The target is the DNA mismatch repair protein MutT from Paenibacillus.

Target sequence: MIRDFEAGDPRYGTERQVLVQCDEDESFYRFAGGTVEYGETASEAIVREFMEEYDLEVRVGPLMAVNEHFFQYYGKEHHQVTLIHLCELEHTNDIPEPLWHKEHSSVKLVWRTLSQLKRRPVYPEGIFALLDKDAPPIAHLVTGRGPR

Starting minibinder sequence: RSPEDLTDEELREMFIALARKHGLDPSLAYNPALFSHFRRVIKGGLPFGPGGYENAQDYMRRFLEEAQRAAQ

Computed backbone of the complex, before any changes:
């Protein structure tokens, strides 16, 4: 998760922006990333995926959330665990907006304010409440089923 | 089989199943504009992996609930 934390800077206004991944119509938002491959850490996977998908060099920061997502896919039940890190861009100048995914021409990254994000679903469920906080405790998000 | 290879027949079956699961009108799957939107959303969710595919379906559920409510 990449967050431009310039809220409160007089030069840039007061609204925080977040770099989110979406379709061309911006139907809903997620954060860029990918599957951790055998033998790599989550931080290493984030660096690799941003480079592969967008040619973006990122610096991986602290873990912000662990999401457990329960769903069905092709008739099989899945229990996915996702590690969500705060990240920063190594180089912020001259990044196009939108930035199109290298392999999926209908998928893009855009900067959106928290006010703009309220208009559409942001996944995983519960992550939106964390976007406005400066060092919250690490969240444990369980989605796709109720508490037991 | 890759989710990227979903045919329109498979997508329509997926739409109908989603509608039935959530008590929505399955005939919505035959509205050309709604089907085109569904196809685009599902295909756009594939870069996010299996979890992104489920998020795309959850978005479509929300969208269809709004559309059905507005038609009533």
């Amino acid at each position: 998760m990449i967050r431009d934390f310039e809220a409160g800077d007089p030069r840039y206004g007061t609204e925080r922006q977040v770099l989110v991944q979406c379709d061309e119509d911006e139907s809903f938002y997620r954060f860029a990333g990918g599957t951790v491959e055998y033998g790599e850490t989550a931080s290493e996977a984030i660096v690799r995926e941003f480079m592969e998908e967008y040619d973006l060099e990122v610096r991986v920061g602290p873990l912000m959330a662990v999401n457990e997502h329960f769903f069905q896919y092709y008739g099989k039940e899945h229990h996915q665990v996702t590690l969500i890190h705060l990240c920063e861009l190594e180089h912020t100048n001259d990044i196009p907006e939108p930035l199109w995914h290298k392999e999926h021409s209908s998928v893009k990254l855009v900067w959106r304010t928290l006010s703009q994000l309220k208009r559409r679903p942001v996944y995983p469920e519960g992550i939106f409440a964390l976007l406005d906080k400066d060092a919250p405790p690490i969240a444990h998000l369980v989605t796709g089923r109720g508490p037991r | 089989r890759s989710p990227e290879d979903l045919t329109d027949e498979e997508l329509r079956e997926m739409f109908i199943a989603l509608a039935r699961k959530h008590g929505l009108d399955p005939s919505l799957a035959y509205n050309p504009a709604l089907f085109s939107h569904f196809r685009r959303v599902i295909k756009g969710g594939l870069p996010f992996g299996p979890g992104g595919y489920e998020n795309a379906q959850d978005y479509m559920r929300r969208f269809l609930e709004e559309a059905q409510r507005a038609a009533q």

Every structure and binding effect described here is computed, and none is measured.

## Candidate 1

Binder Phe48, in helix 3, rests against target Gln21, Phe28 and Arg30. Does F48Q give MutT a stronger partner than the starting sequence?

Prediction: No, a roughly equivalent one, so the start remains the parent sequence. The binder adopts a different pose, with Gln48 touching target Arg30 and His69 and hydrogen-bonding to Asn67, which may offset the lost aromatic packing.

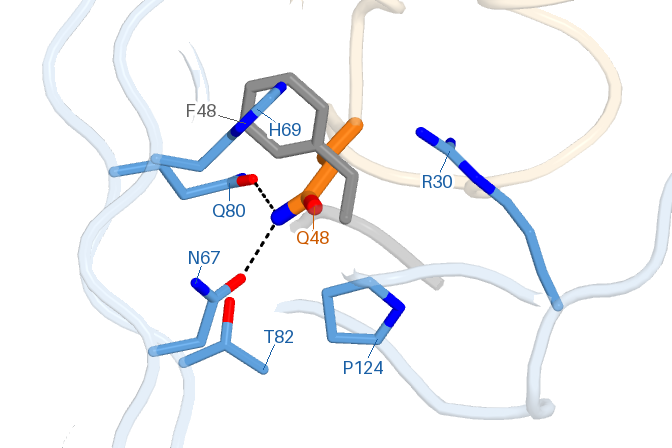
F48Q in the new pose near Arg30, Asn67 and His69, with the old side chain gray, the new one orange and target residues blue. Dashes in these pictures mark polar contacts in a single prediction; the description keeps to bonds found in a majority of the models.

## Candidate 2

Which way does affinity move when M replaces that same ring against target Gln21, Phe28 and Arg30, in F48M?

Prediction: Sharply upward, and this becomes the parent sequence. Met48 keeps those neighbors and adds target Cys22 and Val107. A flexible, nonpolar chain probably fits this pocket better than a rigid ring or polar glutamine.

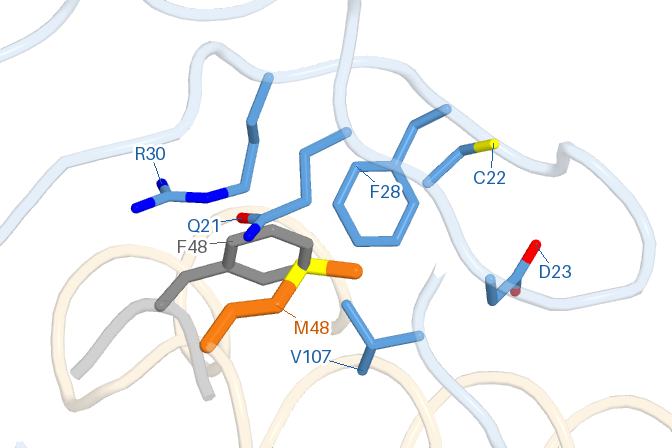
F48M among target Gln21, Cys22, Phe28, Arg30 and Val107.

## Candidate 3

Binder Gly49 sits in a loop, without lasting target contact. True or false: G49N weakens binding.

Prediction: True, greatly, and no reliable pose emerges. The contacts offer no explanation, but the loop may need a backbone shape that glycine adopts most easily.

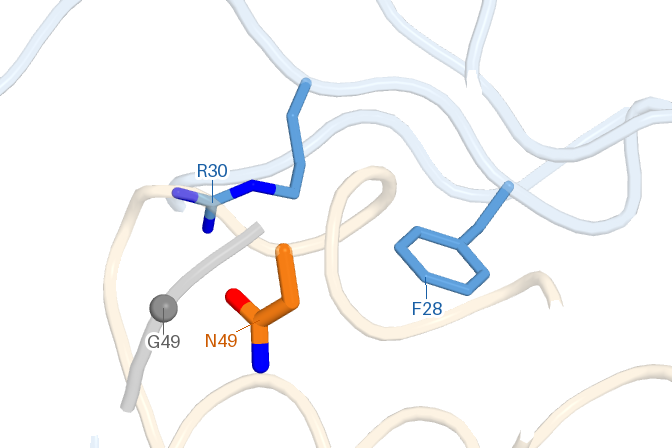
G49N overlaid on the parent pose, near target Phe28 and Arg30.

## Candidate 4

Binder Asn55, in helix 4, hydrogen-bonds to target Arg30 and lies against Phe28 and Tyr123. Does N55W make a stronger partner?

Prediction: No, a far weaker one, which cannot be placed with confidence. Tryptophan is probably too bulky here and unable to reproduce the amide's hydrogen bond.

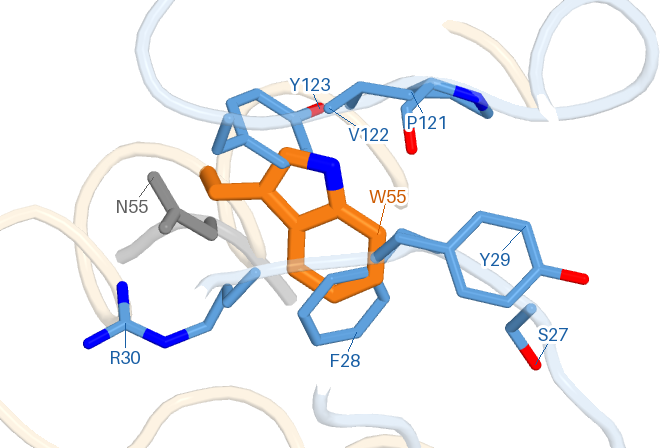
N55W overlaid on the parent pose, near target Phe28, Arg30 and Tyr123.

## Candidate 5

Binder Glu54, in helix 4, hydrogen-bonds to target His69 and touches Phe71. Where does E54Y take the affinity?

Prediction: Steeply downward, leaving the binding geometry uncertain. A large, stiff ring may not fit beside these two target rings.

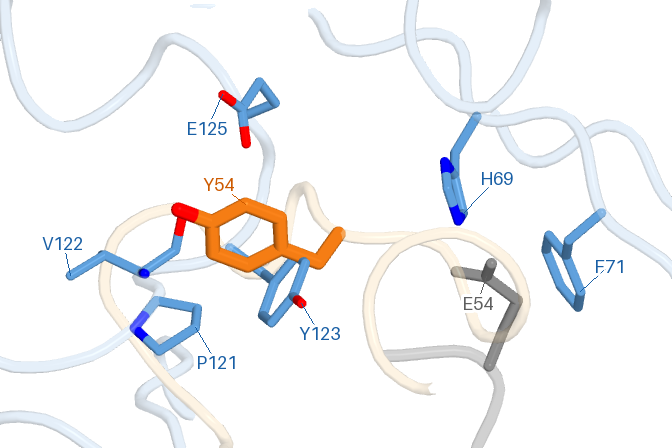
E54Y overlaid on the parent pose, near target His69 and Phe71.

## Candidate 6

True or false: E54S, which shortens the same side chain beside target His69 and Phe71, weakens binding.

Prediction: False; binding barely shifts, and the parent sequence stays. Ser54 keeps both interactions, suggesting that a small hydrogen-bonding group suffices and the negative charge is dispensable.

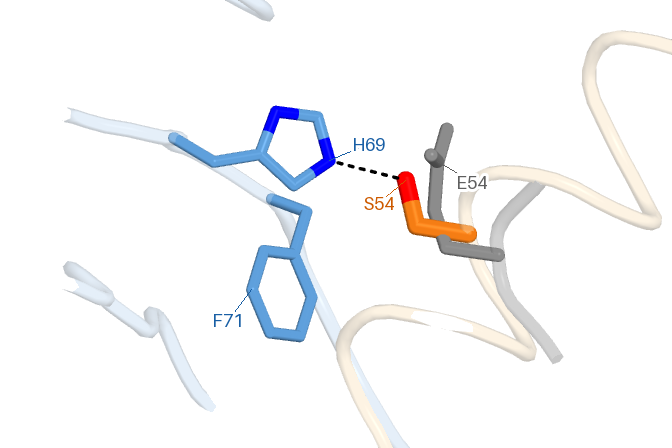
E54S beside target His69 and Phe71.

## Candidate 7

Binder Gly44, in helix 3, only grazes target Asp23, Ser106 and Val107, while binder Glu54 meets His69 and Phe71. Do G44A and E54S together give MutT a stronger partner?

Prediction: Yes, a stronger one, and both mutations enter the parent sequence. Ala44 settles against target Asp23, and Ser54 preserves the glutamate's contacts. Since E54S alone changes little, the gain likely comes from alanine, whose methyl adds packing and may steady the helix.

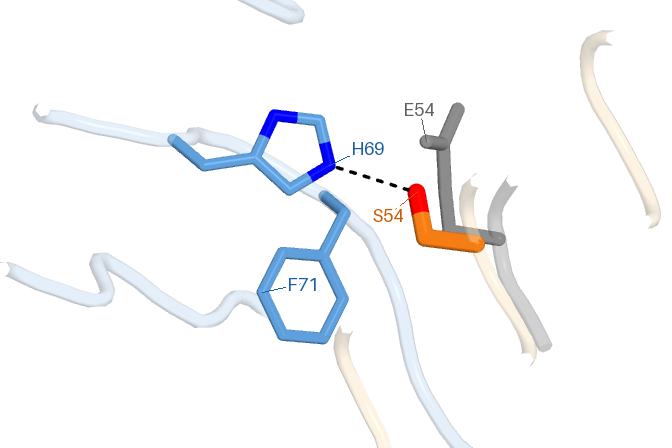
The E54S mutation of this pair, with target His69 and Phe71.

## Candidate 8

Binder Lys21, in helix 1, just brushes target Gln72. Which direction does affinity move with K21H?

Prediction: Essentially nowhere, so lysine stays. His21 makes no persistent target contact, and this peripheral position probably contributes little.

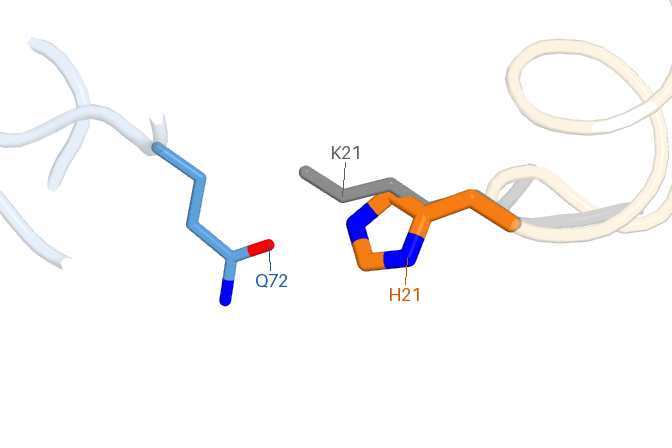
K21H near target Gln72.

## Candidate 9

Binder Arg62, in helix 4, touches target Pro121 and forms a salt bridge with Glu125. True or false: R62Y makes a weaker binder.

Prediction: True, it becomes weaker. Tyr62 still meets Pro121 but cannot form the salt bridge. Binder Asp58 also loses its hydrogen bond to target Tyr123, although binder Asn55 gains packing against Arg30. Either loss could contribute.

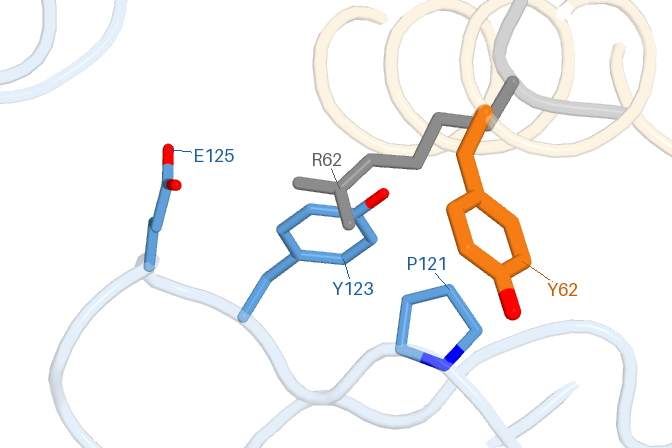
R62Y with target Pro121, Tyr123 and Glu125.

## Candidate 10

Binder Ala56, in helix 4, sits against target Phe28. Is the A56T candidate a stronger partner than the parent sequence?

Prediction: No, a weaker one. Thr56 still touches Phe28, but binder Asn55 trades its packing on that ring for target Arg30. The branched side chain may crowd a close fit.

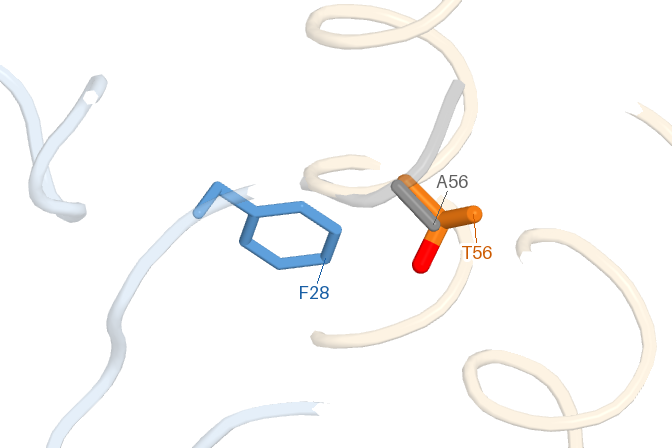
A56T beside target Phe28.

## Candidate 11

Binder Arg40, in helix 3, forms salt bridges with target Glu24 and Asp25. How does affinity respond to R40I?

Prediction: It falls sharply, and no dependable pose is found. Isoleucine cannot pair with this acidic loop, so the binder probably loses an electrostatic anchor.

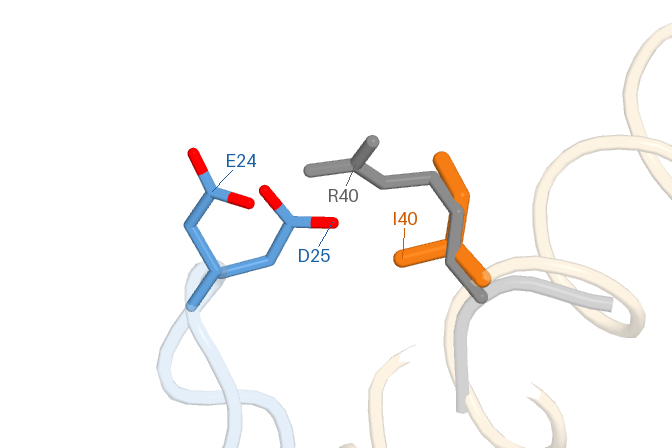
R40I overlaid on the parent pose, near target Glu24 and Asp25.

## Candidate 12

Binder Lys21 skims target Gln72, and binder Tyr53, in helix 4, leans on target Tyr73. True or false: K21R with Y53F weakens binding.

Prediction: False; it hardly changes, and neither mutation is kept. Both new residues retain the old contacts, so the tyrosine hydroxyl seems unnecessary. Binder Arg62 loses its salt bridge to target Glu125, hinting that this link is not essential.

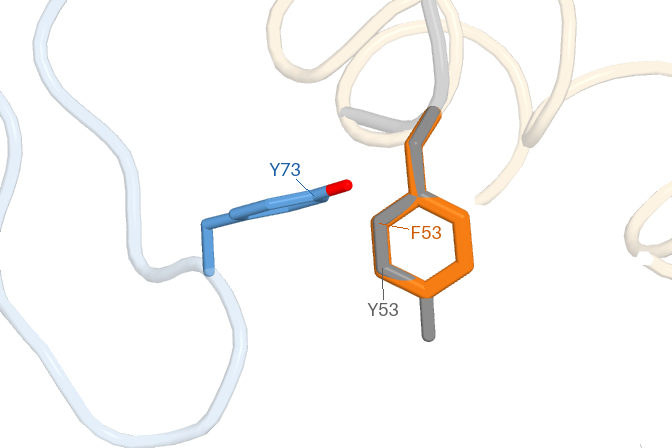
Y53F beside target Tyr73.

## Candidate 13

Binder Met48 contacts target Gln21, Cys22, Phe28, Arg30 and Val107. Does M48I give MutT a stronger partner?

Prediction: No, a much weaker one. Ile48 reaches only Val107, though binder Val41 picks up target Phe28. Isoleucine is also nonpolar, but it branches near the backbone and probably lacks the reach to fill the pocket.

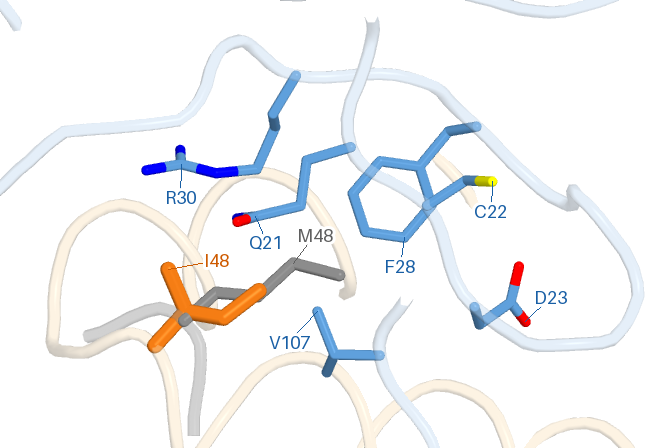
M48I among target Gln21, Cys22, Phe28, Arg30 and Val107.

## Candidate 14

A56V enlarges the binder alanine lying on target Phe28. Which way does affinity go?

Prediction: Far downward. Val56 still touches the ring, but binder Met48 loses target Cys22 and Phe28, and binder Arg62 loses its bridge to Glu125. As with threonine, extra bulk seems to disturb the surrounding fit.

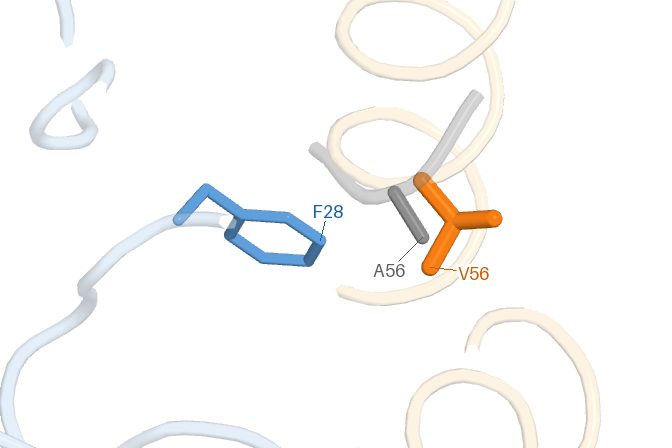
A56V beside target Phe28.

## Candidate 15

Binder Asn55 touches target Phe28 and Tyr123 and hydrogen-bonds to Arg30. True or false: N55L weakens binding.

Prediction: True, by a wide margin. Leu55 touches all three but makes no hydrogen bond. Binder Ala44 loses target Asp23, and binder Met48 loses Cys22 and Phe28 while gaining His104. Together with the tryptophan result, this suggests the site needs a compact hydrogen-bond acceptor.

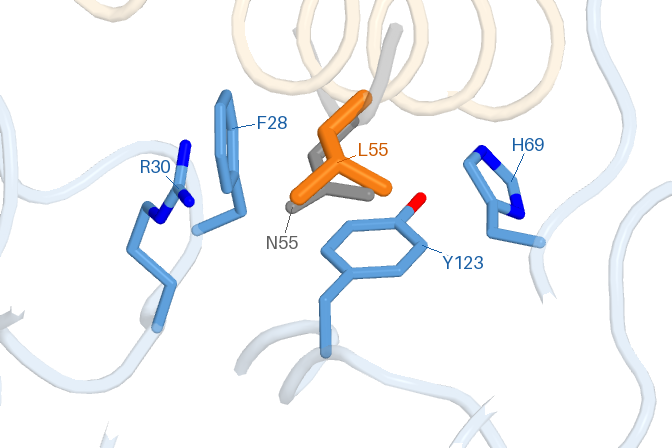
N55L with target Phe28, Arg30, His69 and Tyr123.

## Candidate 16

Binder Met48 fills the pocket around target Cys22, Phe28 and Val107, and binder Asn55 hydrogen-bonds to target Arg30. Do M48V and N55L make a stronger partner?

Prediction: No, a far weaker one. Val48 touches only Arg30, while Leu55 meets target Phe28, Arg30 and Tyr123 without the hydrogen bond. Valine looks too short, but N55L is already very costly alone, so valine's share is unclear.

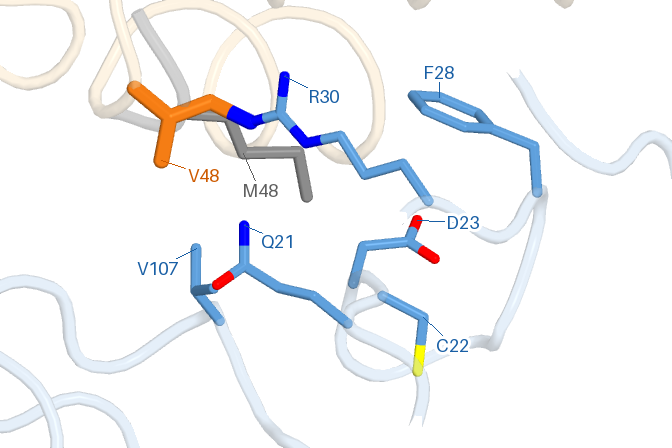
M48V among target Gln21, Cys22, Phe28, Arg30 and Val107.

## Candidate 17

Binder Pro47, in helix 3, rests on target His104 and Val107. In which direction does P47A move affinity?

Prediction: Upward, and the mutation joins the parent sequence. Ala47 keeps only His104, while binder Val41 gains contact with target Phe28. Removing proline's backbone constraint may let the helix seat better.

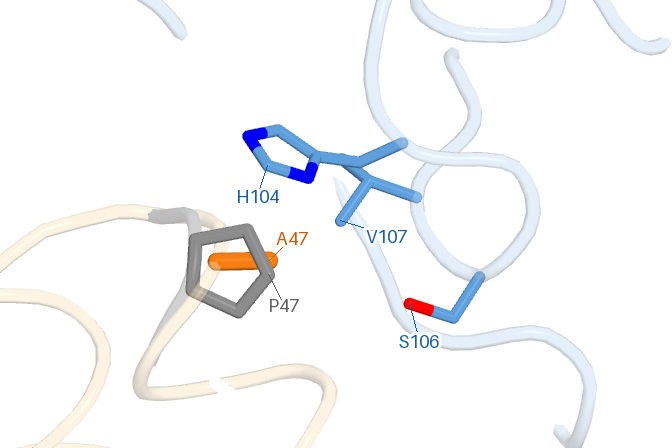
P47A near target His104, Ser106 and Val107.

## Candidate 18

Binder Gly52, in helix 4, makes only glancing contact with target Phe28 and Arg30. True or false: G52E makes a weaker binder.

Prediction: True, it binds more weakly. Glu52 forms a salt bridge with Arg30, but binder Asn55 loses its hydrogen bond to that arginine and its contact with Phe28. The new pairing apparently displaces more valuable interactions.

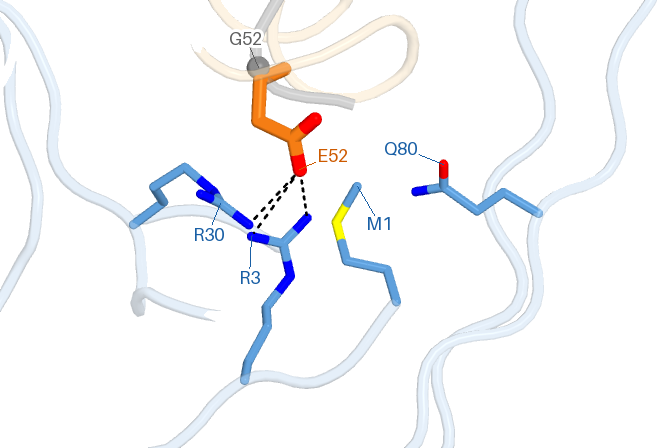
G52E near target Met1, Arg3, Arg30 and Gln80.

## What MutT wants from a binder

Candidate 17 is the best overall. It carries G44A, P47A, F48M and E54S, and is predicted to bind far better than the start.

Final sequence: RSPEDLTDEELREMFIALARKHGLDPSLAYNPALFSHFRRVIKAGLAMGPGGYSNAQDYMRRFLEEAQRAAQ

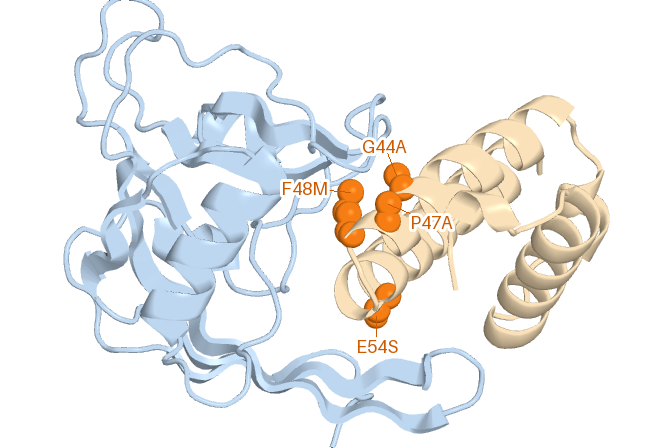
The final complex, with the target pale blue, the binder pale orange and side chains that differ from the start as orange spheres.

The modelled interface rests on binder helices 3 and 4. In helix 3, the predictions favor a positive Arg40 facing target Glu24 and Asp25, alanines at 44 and 47, and a long, flexible, nonpolar Met48 in the pocket beside target Phe28.

In helix 4, they favor serine or glutamate at 54 to hydrogen-bond with target His69, Asn55 to do so with target Arg30, and a tiny Ala56 against target Phe28. Binder Pro50 and Tyr53 cover target Tyr73, while binder Asp58 and Tyr59 engage target Tyr123. Arginine is preferred to tyrosine at 62, although its contacts vary between models.

The predictions argue against early-branching side chains at 48 and 56, large rings at 54 and 55, and nonpolar replacements at 40 and 55. They also favor keeping glycine over asparagine at 49, and over glutamate at 52, where a new salt bridge appears to cost more than it gains.